# A minibinder against a halobacterial CBS-domain protein

The starting design is an 87-residue minibinder that lays a three-stranded sheet and one helix against a surface made mostly of loops. Its target is a predicted signal-transduction protein from Halobacteria containing cAMP-binding and CBS domains, and the sequence here may represent just one domain.

Target: MQVAQVMSSPVVTVTLDATLREAVRSMLERRVGSVVVLDTGPISIVTRSDALWGTYQDGGSLADIAVTDVMSRDLVMTTEQTSITTALDTMKQHEVKKLPVRDGMELVGIITMTDIAEHHPEVVHEVRNRISRKGDWSD

Starting design: SKKLRIVNVFLDDKPDSPWNSRSSEEKKELLEELVKKIEDIAKKYGGKLLEVKYQDEDQVFFYIYLESEEGKEAIKAAVKEFNKKVN

Structure prediction before any mutation:
């Protein structure tokens, strides 16, 4: 089974100059657990956990925290043709639960550990073990 | 925020892609041309190329100080042209 069969589209995005408040608003309004940060191309991802962690560390208002203050400098991605097993291994290796998906030069979707669990019941036990051990409560 | 610009350029790393069919030397020359072009655009519009980061053989990040919106659009156009050339 390939990433294309389980990924979500379209991708919810914010721009590089967005505040964390704007990112959180998009997550709430679009009912997603993450947003991809764009400038010229996709440059990072911000999750619910990143927002909580960033707010905790900053101590201030969501409106006063830039997405650049909470996003990572690395963007781990996968492709539509990648197997979901490989995508899961990539998530484990990089300690992430979500991967933006590209088709050649284009951002085309996002795949999550939850999406994999819903489409592959045989991996549900394995996914639950990984989630428990990471301690991440969002997604 | 308005001063920092970040560009992520995807390199199609599929085994039979136009990009991957090129020699290592051709890839290097194309990337050096892109780096030079982005640096020249940044300078032209009063900015500076701060860092180039190669990631996972399929992504090149450019970190650019640039306040000019015209400069931002010129960089986007240069990336689009590069993408057409190599893919």
């Amino acid at each position: 089974m390939q990433v294309a069969q389980v990924m979500s589209s379209p991708v919810v995005t914010v721009t590089l100059d967005a505040t964390l408040r704007e990112a959180v608003r998009s997550m709430l309004e679009r009912r997603v657990g993450s947003v991809v940060v764009l400038d010229t191309g996709p440059i990072s991802i911000v999750t619910r956990s990143d927002a909580l962690w960033g707010t905790y560390q900053d101590g201030g208002s969501l409106a006063d925290i830039a997405v650049t203050d909470v996003m990572s400098r690395d963007l781990v991605m996968t492709t539509e043709q990648t197997s979901i097993t490989t995508a899961l291994d990539t998530m484990k290796q990089h300690e992430v639960k979500k991967l933006p998906v590209r088709d050649g030069m284009e951002l085309v979707g996002i795949i999550t550990m939850t999406d994999i669990a819903e489409h592959h019941p045989e991996v549900v036990h394995e996914v639950r073990n990984r989630i428990s051990r990471k301690g991440d409560w969002s997604d | 925020s308005k001063k920092l610009r970040i560009v992520n350029v995807f390199l199609d790393d599929k085994p039979d892609s136009p990009w991957n069919s090129r020699s290592s030397e051709e890839k290097k020359e194309l990337l050096e041309e892109l780096v030079k072009k982005i640096e020249d655009i940044a300078k032209k519009y009063g900015g500076k190329l701060l860092e180039v980061k190669y990631q996972d053989e399929d992504q090149v990040f450019f970190y650019i100080y640039l306040e000019s919106e015209e400069g931002k659009e010129a960089i986007k156009a240069a990336v689009k042209e590069f993408n057409k050339k190599v893919n």

On the binder's strand 1, Ile6 and Asn8 form backbone hydrogen bonds with the target's Thr40, while Phe10 lies against the target's Pro42, Met77, Arg102 and Met105. On strand 2, Glu51 and Lys53 make salt bridges with the target's Arg73 and Asp74. Strand 3 contributes Phe61, against the target's Ile43, and helix 2 reaches the target's Asp39 and Met105.

All structures and all verdicts on binding are computed, not measured. Each round is compared with the working design, the best one found up to that point.

## Strand 2 and helix 2

Round 1 makes the edit K53R, which would seem to leave predicted affinity for the target higher. Like lysine, the arginine forms a salt bridge with the target's Asp74 and a hydrogen bond to the backbone of Arg73, despite the nearby positive charge. It also rests against Arg73. Arginine's flat guanidinium group can lie close to another arginine, and this added contact may explain the gain. K53R joins the working design.

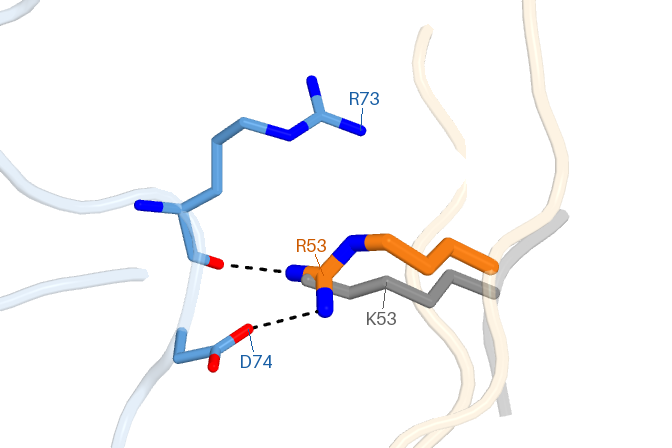
K53R beside the target's Arg73 and Asp74, with the old side chain in gray, the new one in orange and target residues in blue. Throughout, dashed lines are the polar contacts of just the one model drawn; the text goes by what most predictions agree on, which may be fewer bonds.

Under N83Y, in round 2, the computed affinity moves upward. Asn83 on helix 2 meets the target's Met105, whereas tyrosine covers both Gly104 and Met105. An aromatic ring plausibly suits the exposed backbone of a glycine and the nonpolar chain of a methionine. Elsewhere, the binder's Lys80 settles against Met105, and its Asp12 gains a salt bridge and a backbone hydrogen bond with the target's Arg102. N83Y is carried forward.

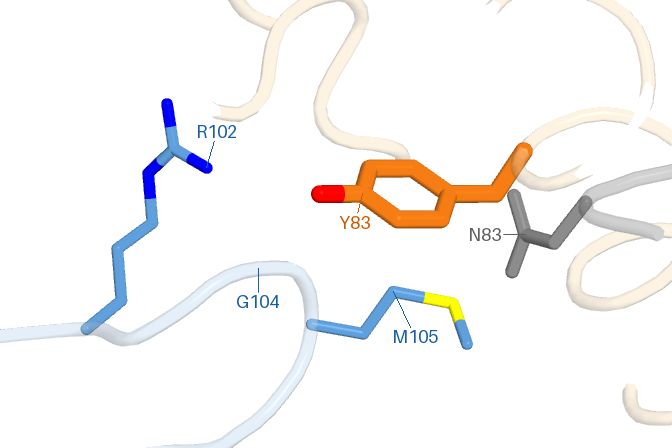
N83Y with the target's Arg102, Gly104 and Met105.

## Across the binder's sheet

Round 3 builds the V7A variant, which is predicted to bind neither more strongly nor more weakly. Alanine touches the target's Thr40 just as valine does, so the extra methyl groups appear dispensable. The binder's Val79 also reaches Thr40, while its Asp12 lets go of the target's Arg102. The working design keeps valine.

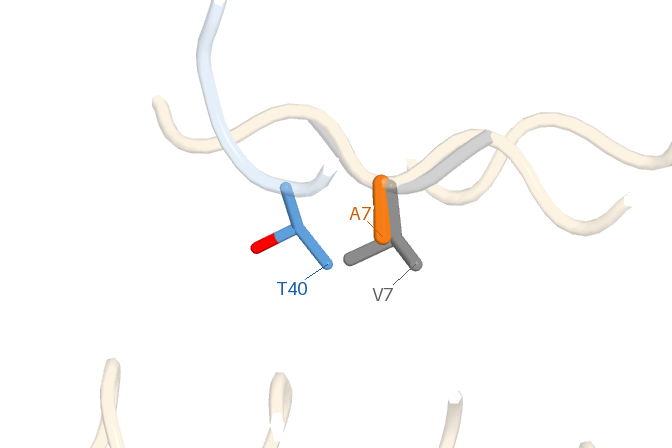
V7A next to the target's Thr40.

In round 4, the modelled effect of Y63F is strongly unfavorable for binding. Tyr63 on strand 3 only grazes the target's Arg73, and phenylalanine makes no lasting contact. Yet removing the hydroxyl also costs the salt bridges from the binder's Glu51 to Arg73 and from its Arg53 to the target's Asp74. The hydroxyl may help organize this charged cluster, a role its slight contact would not suggest. Tyr63 stays.

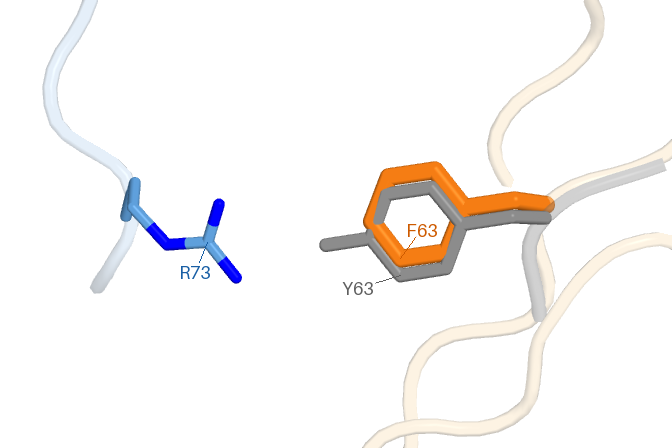
Y63F and the target's Arg73.

Round 5 tries F10M, which appears to leave predicted affinity where it was. Methionine preserves the ring's contacts with the target's Pro42 and Met77, and exchanges Arg102 for Met105 and Glu106. The binder's Asp12 and Lys80 lose their partners, while its Arg5 and Lys14 form salt bridges with the target's Asp39 and Asp103. A flexible nonpolar chain seems an adequate substitute here, but the edit is not adopted.

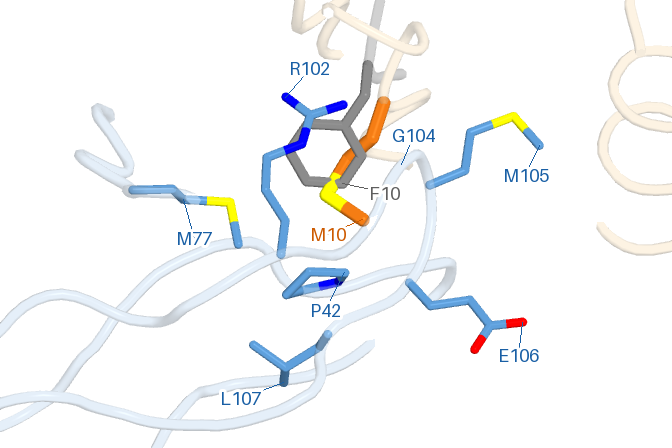
F10M among the target's Pro42, Met77, Arg102, Met105 and Glu106.

Under R5E + Y63A + Y83R, in round 6, the computed affinity falls sharply. The binder's Glu5 hydrogen-bonds to the target's Thr40 but brings a negative charge close to Asp39. Ala63 loses touch with the target's Arg73, while Arg83 still covers its Gly104 and Met105. The binder's Asn8 also loses its hydrogen bonds to the target's Thr40 and Pro42. Charge repulsion and the missing Tyr63 hydroxyl are both plausible causes, but this round cannot separate the edits. All are discarded.

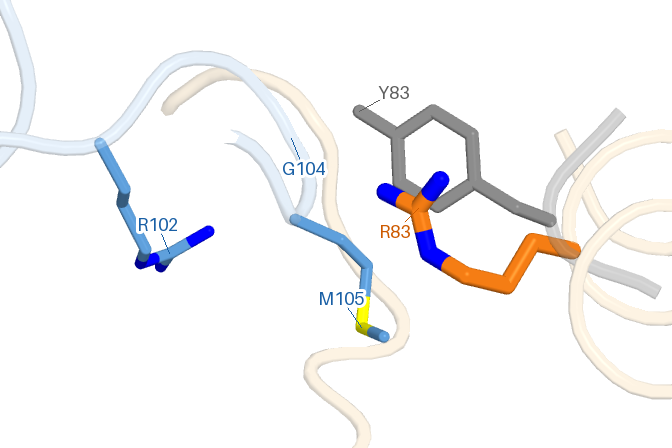
Y83R with the target's Arg102, Gly104 and Met105.

The N8L variant of round 7 is predicted to be a weaker binder than the working design. Asn8 pairs its backbone with the target's Thr40 and hydrogen-bonds to the backbone of Pro42. Leucine, whose side chain cannot form hydrogen bonds, leans against the target's Ile43 and Leu75 instead. Backbone pairing with Thr40 disappears at both positions 6 and 8, suggesting that the asparagine helps align the strand in a way that nonpolar contact cannot replace. Asn8 is retained.

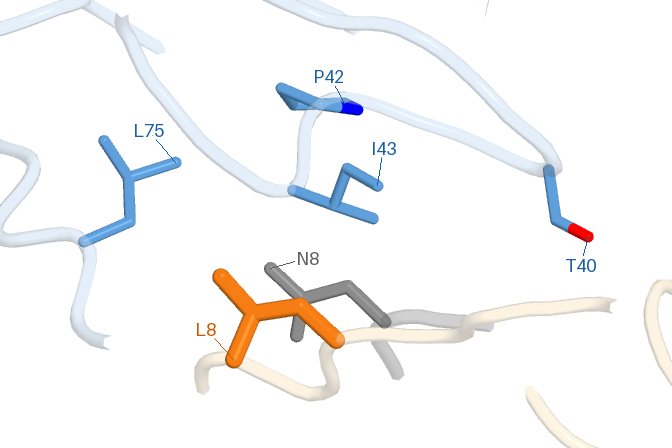
N8L near the target's Thr40, Pro42, Ile43 and Leu75.

For E51F, in round 8, the predicted effect on binding is highly unfavorable. Glu51 forms a salt bridge with the target's Arg73, and phenylalanine finds no stable partner in its place. The binder's Asp12 and Lys80 also lose their contacts. Because the binder's Arg53 lies close to Arg73, the glutamate probably helps offset neighboring positive charges, which a neutral ring cannot do. Glu51 stays.

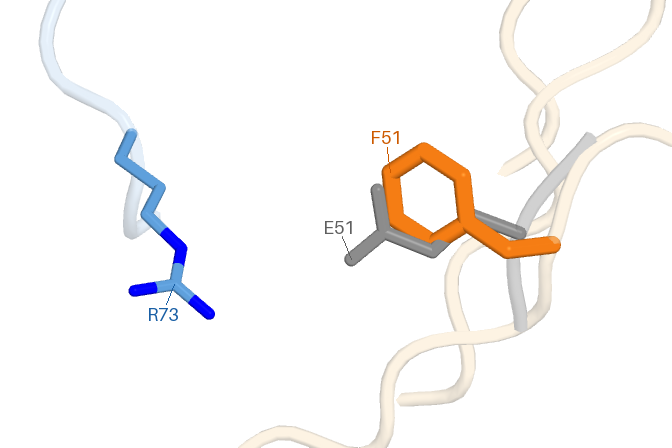
E51F and the target's Arg73.

Round 9 combines L4R + D12G + Q59L, which would seem to leave predicted affinity far lower. Position 4 remains at the fringe, near the target's Leu16 and Asp39, and Gly12 gives up the bonds to its Arg102. Leu59 trades a hydrogen bond to the target's Leu75 backbone for contact with Met77 and Arg102. The binder's Ile6 also loses the target's Leu16 and its backbone bonds to Asp39 and Thr40. This loosening of strand 1 may explain the drop, although no single edit can be blamed. None is kept.

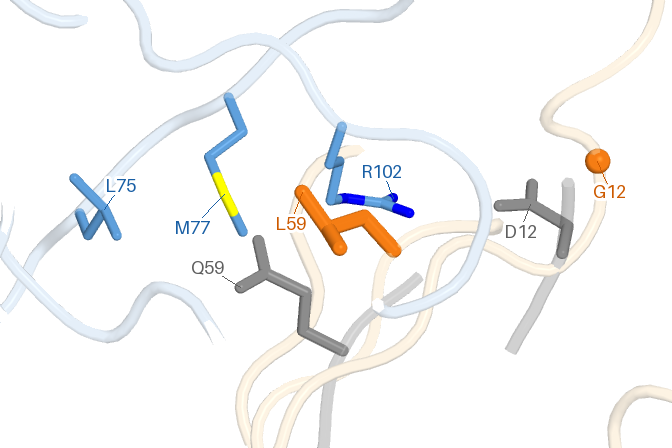
Q59L and D12G with the target's Leu75, Met77 and Arg102.

## Around the target's Met105 and Thr40

Under K80E, in round 10, the modelled affinity barely moves. Lys80 on helix 2 lies against the target's Met105, while glutamate makes no persistent contact, and the binder's Asp12 loses its backbone bond to the target's Arg102. Tolerance of a charge reversal suggests that this lysine contributes little. The working design is unchanged.

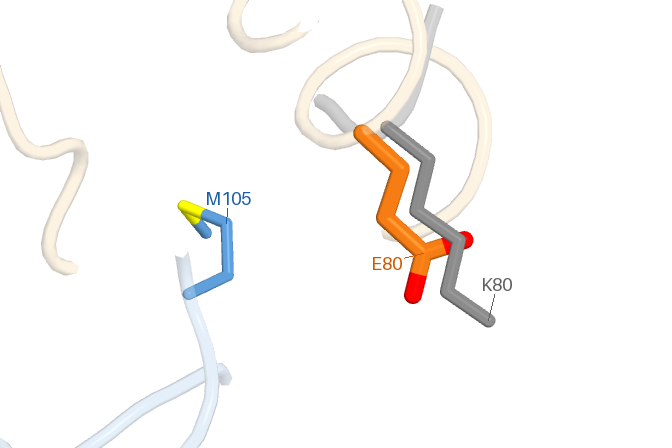
K80E and the target's Met105.

Round 11 produces the I6R variant, predicted to be much the weaker binder. Ile6 nestles against the target's Leu16 and Ile43, with its backbone bonded to Asp39 and Thr40. Arginine keeps Ile43 and the Asp39 bond and reaches the target's Met71, but loses Leu16 and the Thr40 pairing. A long, charged side chain is probably a poor match for this nonpolar patch. Ile6 is retained.

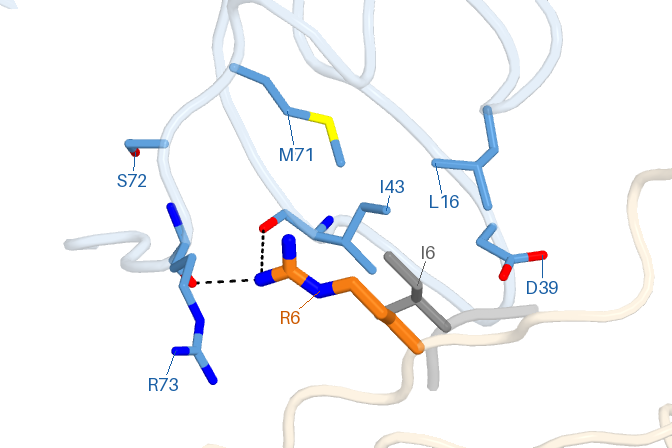
I6R among the target's Leu16, Asp39, Ile43 and Met71.

In round 12, the computed effect of V7A + K14Y + I64Y is favorable for binding. Ala7 maintains contact with the target's Thr40, and Tyr64 now brushes the same residue, which isoleucine did not steadily reach. In a binder loop, Tyr14 gives up the lysine's faint contact with the target's Gln81. These small shifts do not explain the gain. V7A alone was neutral in round 3, so one or both tyrosines, or the combination, may be responsible. All three edits enter the working design.

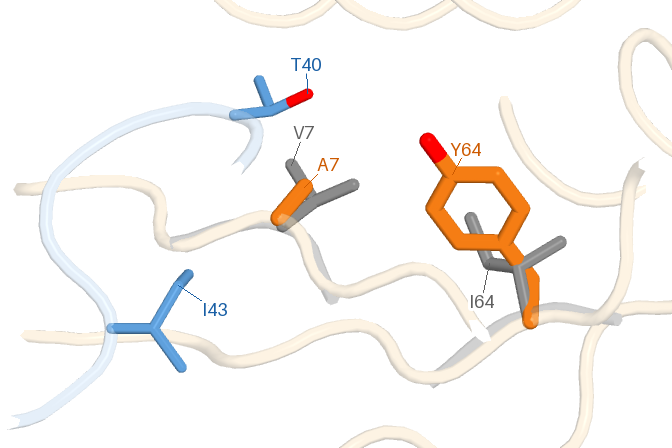
V7A and I64Y near the target's Thr40 and Ile43.

Round 13 introduces K76N, which appears to leave predicted affinity about the same. Lys76 on helix 2 rests against the target's Thr40, and asparagine keeps that contact while adding a hydrogen bond. An exposed hydrogen bond often does little more than replace one with water, which may be the case here. Lys76 remains.

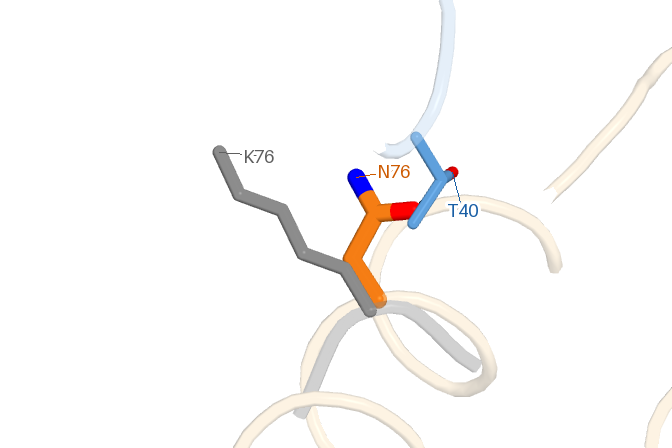
K76N beside the target's Thr40.

## Strands 1 and 2

Under A7V + R22K + R53E, in round 14, the predicted affinity drops steeply. Val7 still touches the target's Thr40, and the binder's position 22 has no steady partner with either residue. Glu53 forms a salt bridge with the target's Arg73 but gives up the bond to that residue's backbone and the bridge to Asp74. The binder's Asn8 also loses its pairing with Thr40. Placing an acid near both the target's Asp74 and the binder's Glu51 is the likeliest cause, though it is not tested alone. The edits are dropped.

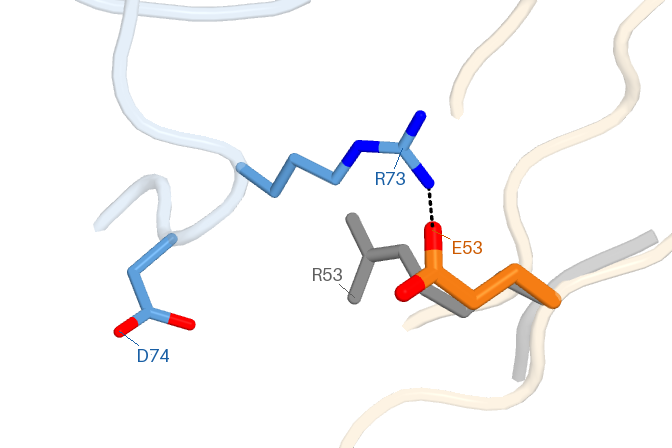
R53E with the target's Arg73 and Asp74.

The A7E variant of round 15 is expected to bind far more weakly than the working design. Glutamate keeps alanine's contact with the target's Thr40 and adds a hydrogen bond to it, but the flanking Ile6 and Asn8 both lose their backbone pairing with that threonine. The new bond seems a poor trade for the alignment of the strand. Ala7 stays.

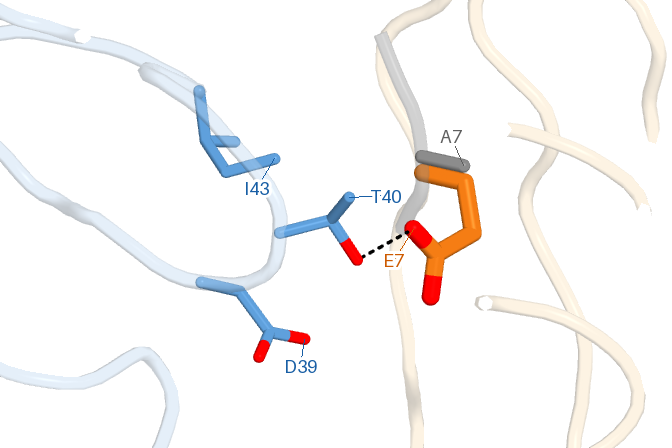
A7E near the target's Asp39, Thr40 and Ile43.

For A7R, in round 16, the modelled effect on binding is unfavorable. Arginine also touches the target's Thr40, and the same backbone bonds from the binder's Ile6 and Asn8 disappear. Opposite charges thus cause the same disruption, whereas alanine and valine both preserve the pairing on their own. Side-chain length, or the presence of any charge, is therefore a likelier problem than the sign of the charge. Ala7 is again retained.

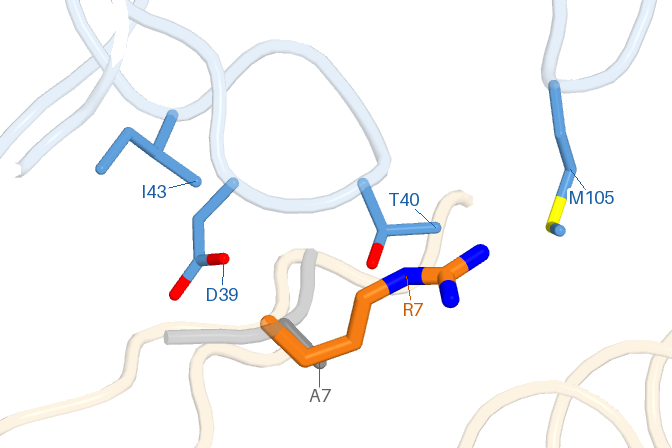
A7R near the target's Asp39, Thr40, Ile43 and Met105.

Round 17 tries I6F, which would seem to leave computed affinity lower. Phenylalanine keeps isoleucine's contacts with the target's Leu16 and Ile43 and its backbone bonds to Asp39 and Thr40, and also reaches Met71. The contacts alone do not account for the loss. Since arginine also fares poorly, the patch may prefer a compact, branched side chain to a larger one. Ile6 stays.

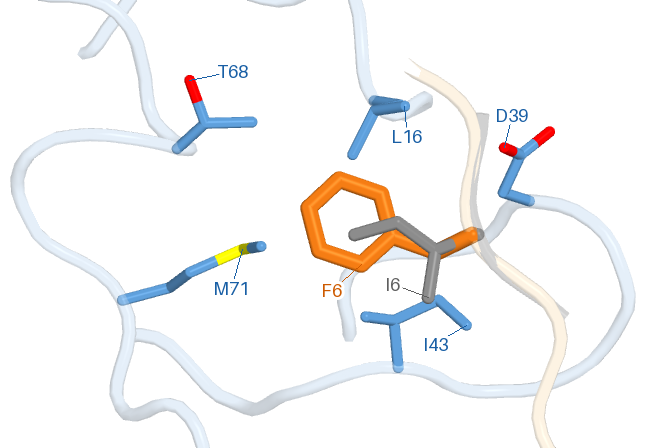
I6F among the target's Leu16, Asp39, Ile43 and Met71.

Under L4E + Q55Y + Y64K, in round 18, the predicted affinity falls a long way. In the working design, Gln55 lies against the target's Asp74 and hydrogen-bonds to the backbone of Leu75, while Leu4 and Tyr64 skim the target's Leu16 and Thr40, respectively. The variant cannot be placed reliably on the target, so its contacts are unknown. Losing the glutamine's hydrogen bond is one possible cause, but any of the edits could be responsible. None is carried forward.

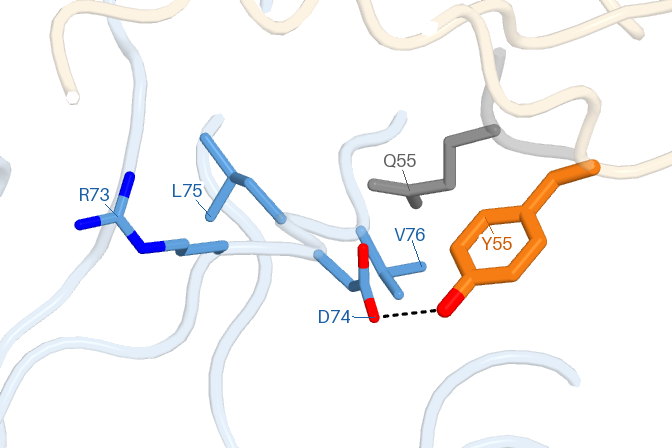
Q55Y with the target's Arg73, Asp74, Leu75 and Val76.

The F10L variant of round 19 is predicted to bind about as well as the working design. Leucine keeps the ring's contact with the target's Arg102 and reaches Met105, but leaves Pro42 and Met77. The backbone of the binder's Leu11 gains a hydrogen bond to Arg102. As with methionine, the result suggests that this broad patch accommodates several nonpolar shapes. Phe10 is kept.

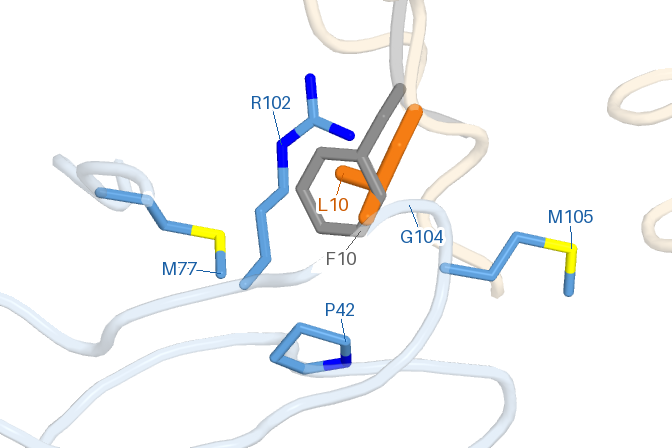
F10L among the target's Pro42, Met77, Arg102 and Met105.

## The assembled interface

The best design overall is the one from round 12, carrying V7A + K14Y + K53R + I64Y + N83Y. It is predicted to bind far better than the starting design, and its interface is modelled with confidence.

Final design: SKKLRIANVFLDDYPDSPWNSRSSEEKKELLEELVKKIEDIAKKYGGKLLEVRYQDEDQVFFYYYLESEEGKEAIKAAVKEFYKKVN

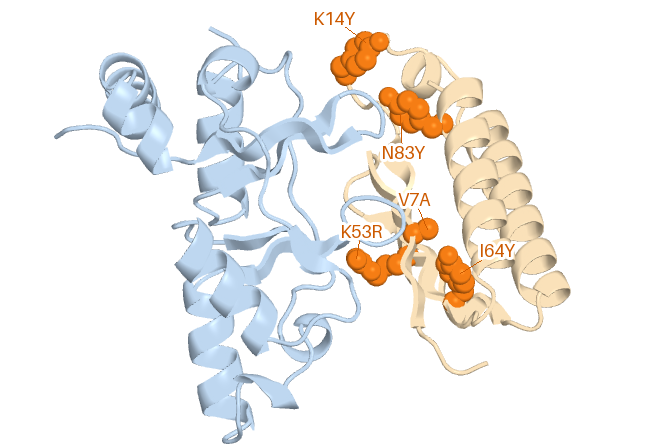
The whole final complex, with the target in pale blue, the binder in pale orange and side chains that differ from the start as orange spheres.

## What this target wants from a binder

The predictions favor a strand that pairs its backbone with the target's Thr40. On that strand, position 6 does best with isoleucine against the target's Leu16 and Ile43, position 7 with a small residue such as alanine or valine, and position 8 with asparagine bonding to the target's Pro42 backbone.

At the target's Arg73 and Asp74, they favor a polar cluster: glutamate at binder position 51, arginine at 53 and tyrosine, with its hydroxyl, at 63. Over the target's Gly104 and Met105, tyrosine at position 83 is preferred to asparagine. Position 10 accepts several nonpolar side chains, and positions 76 and 80 tolerate the substitutions tried. The tyrosines at 14 and 64 are supported only as part of a combination.

The predictions argue against a bulky or charged residue at position 6, a long charged one at 7, and nonpolar replacements at 8, 51 or 63. Extra contact seldom appears to compensate for disturbing the backbone pairing with the target's Thr40 or the charge balance around its Arg73.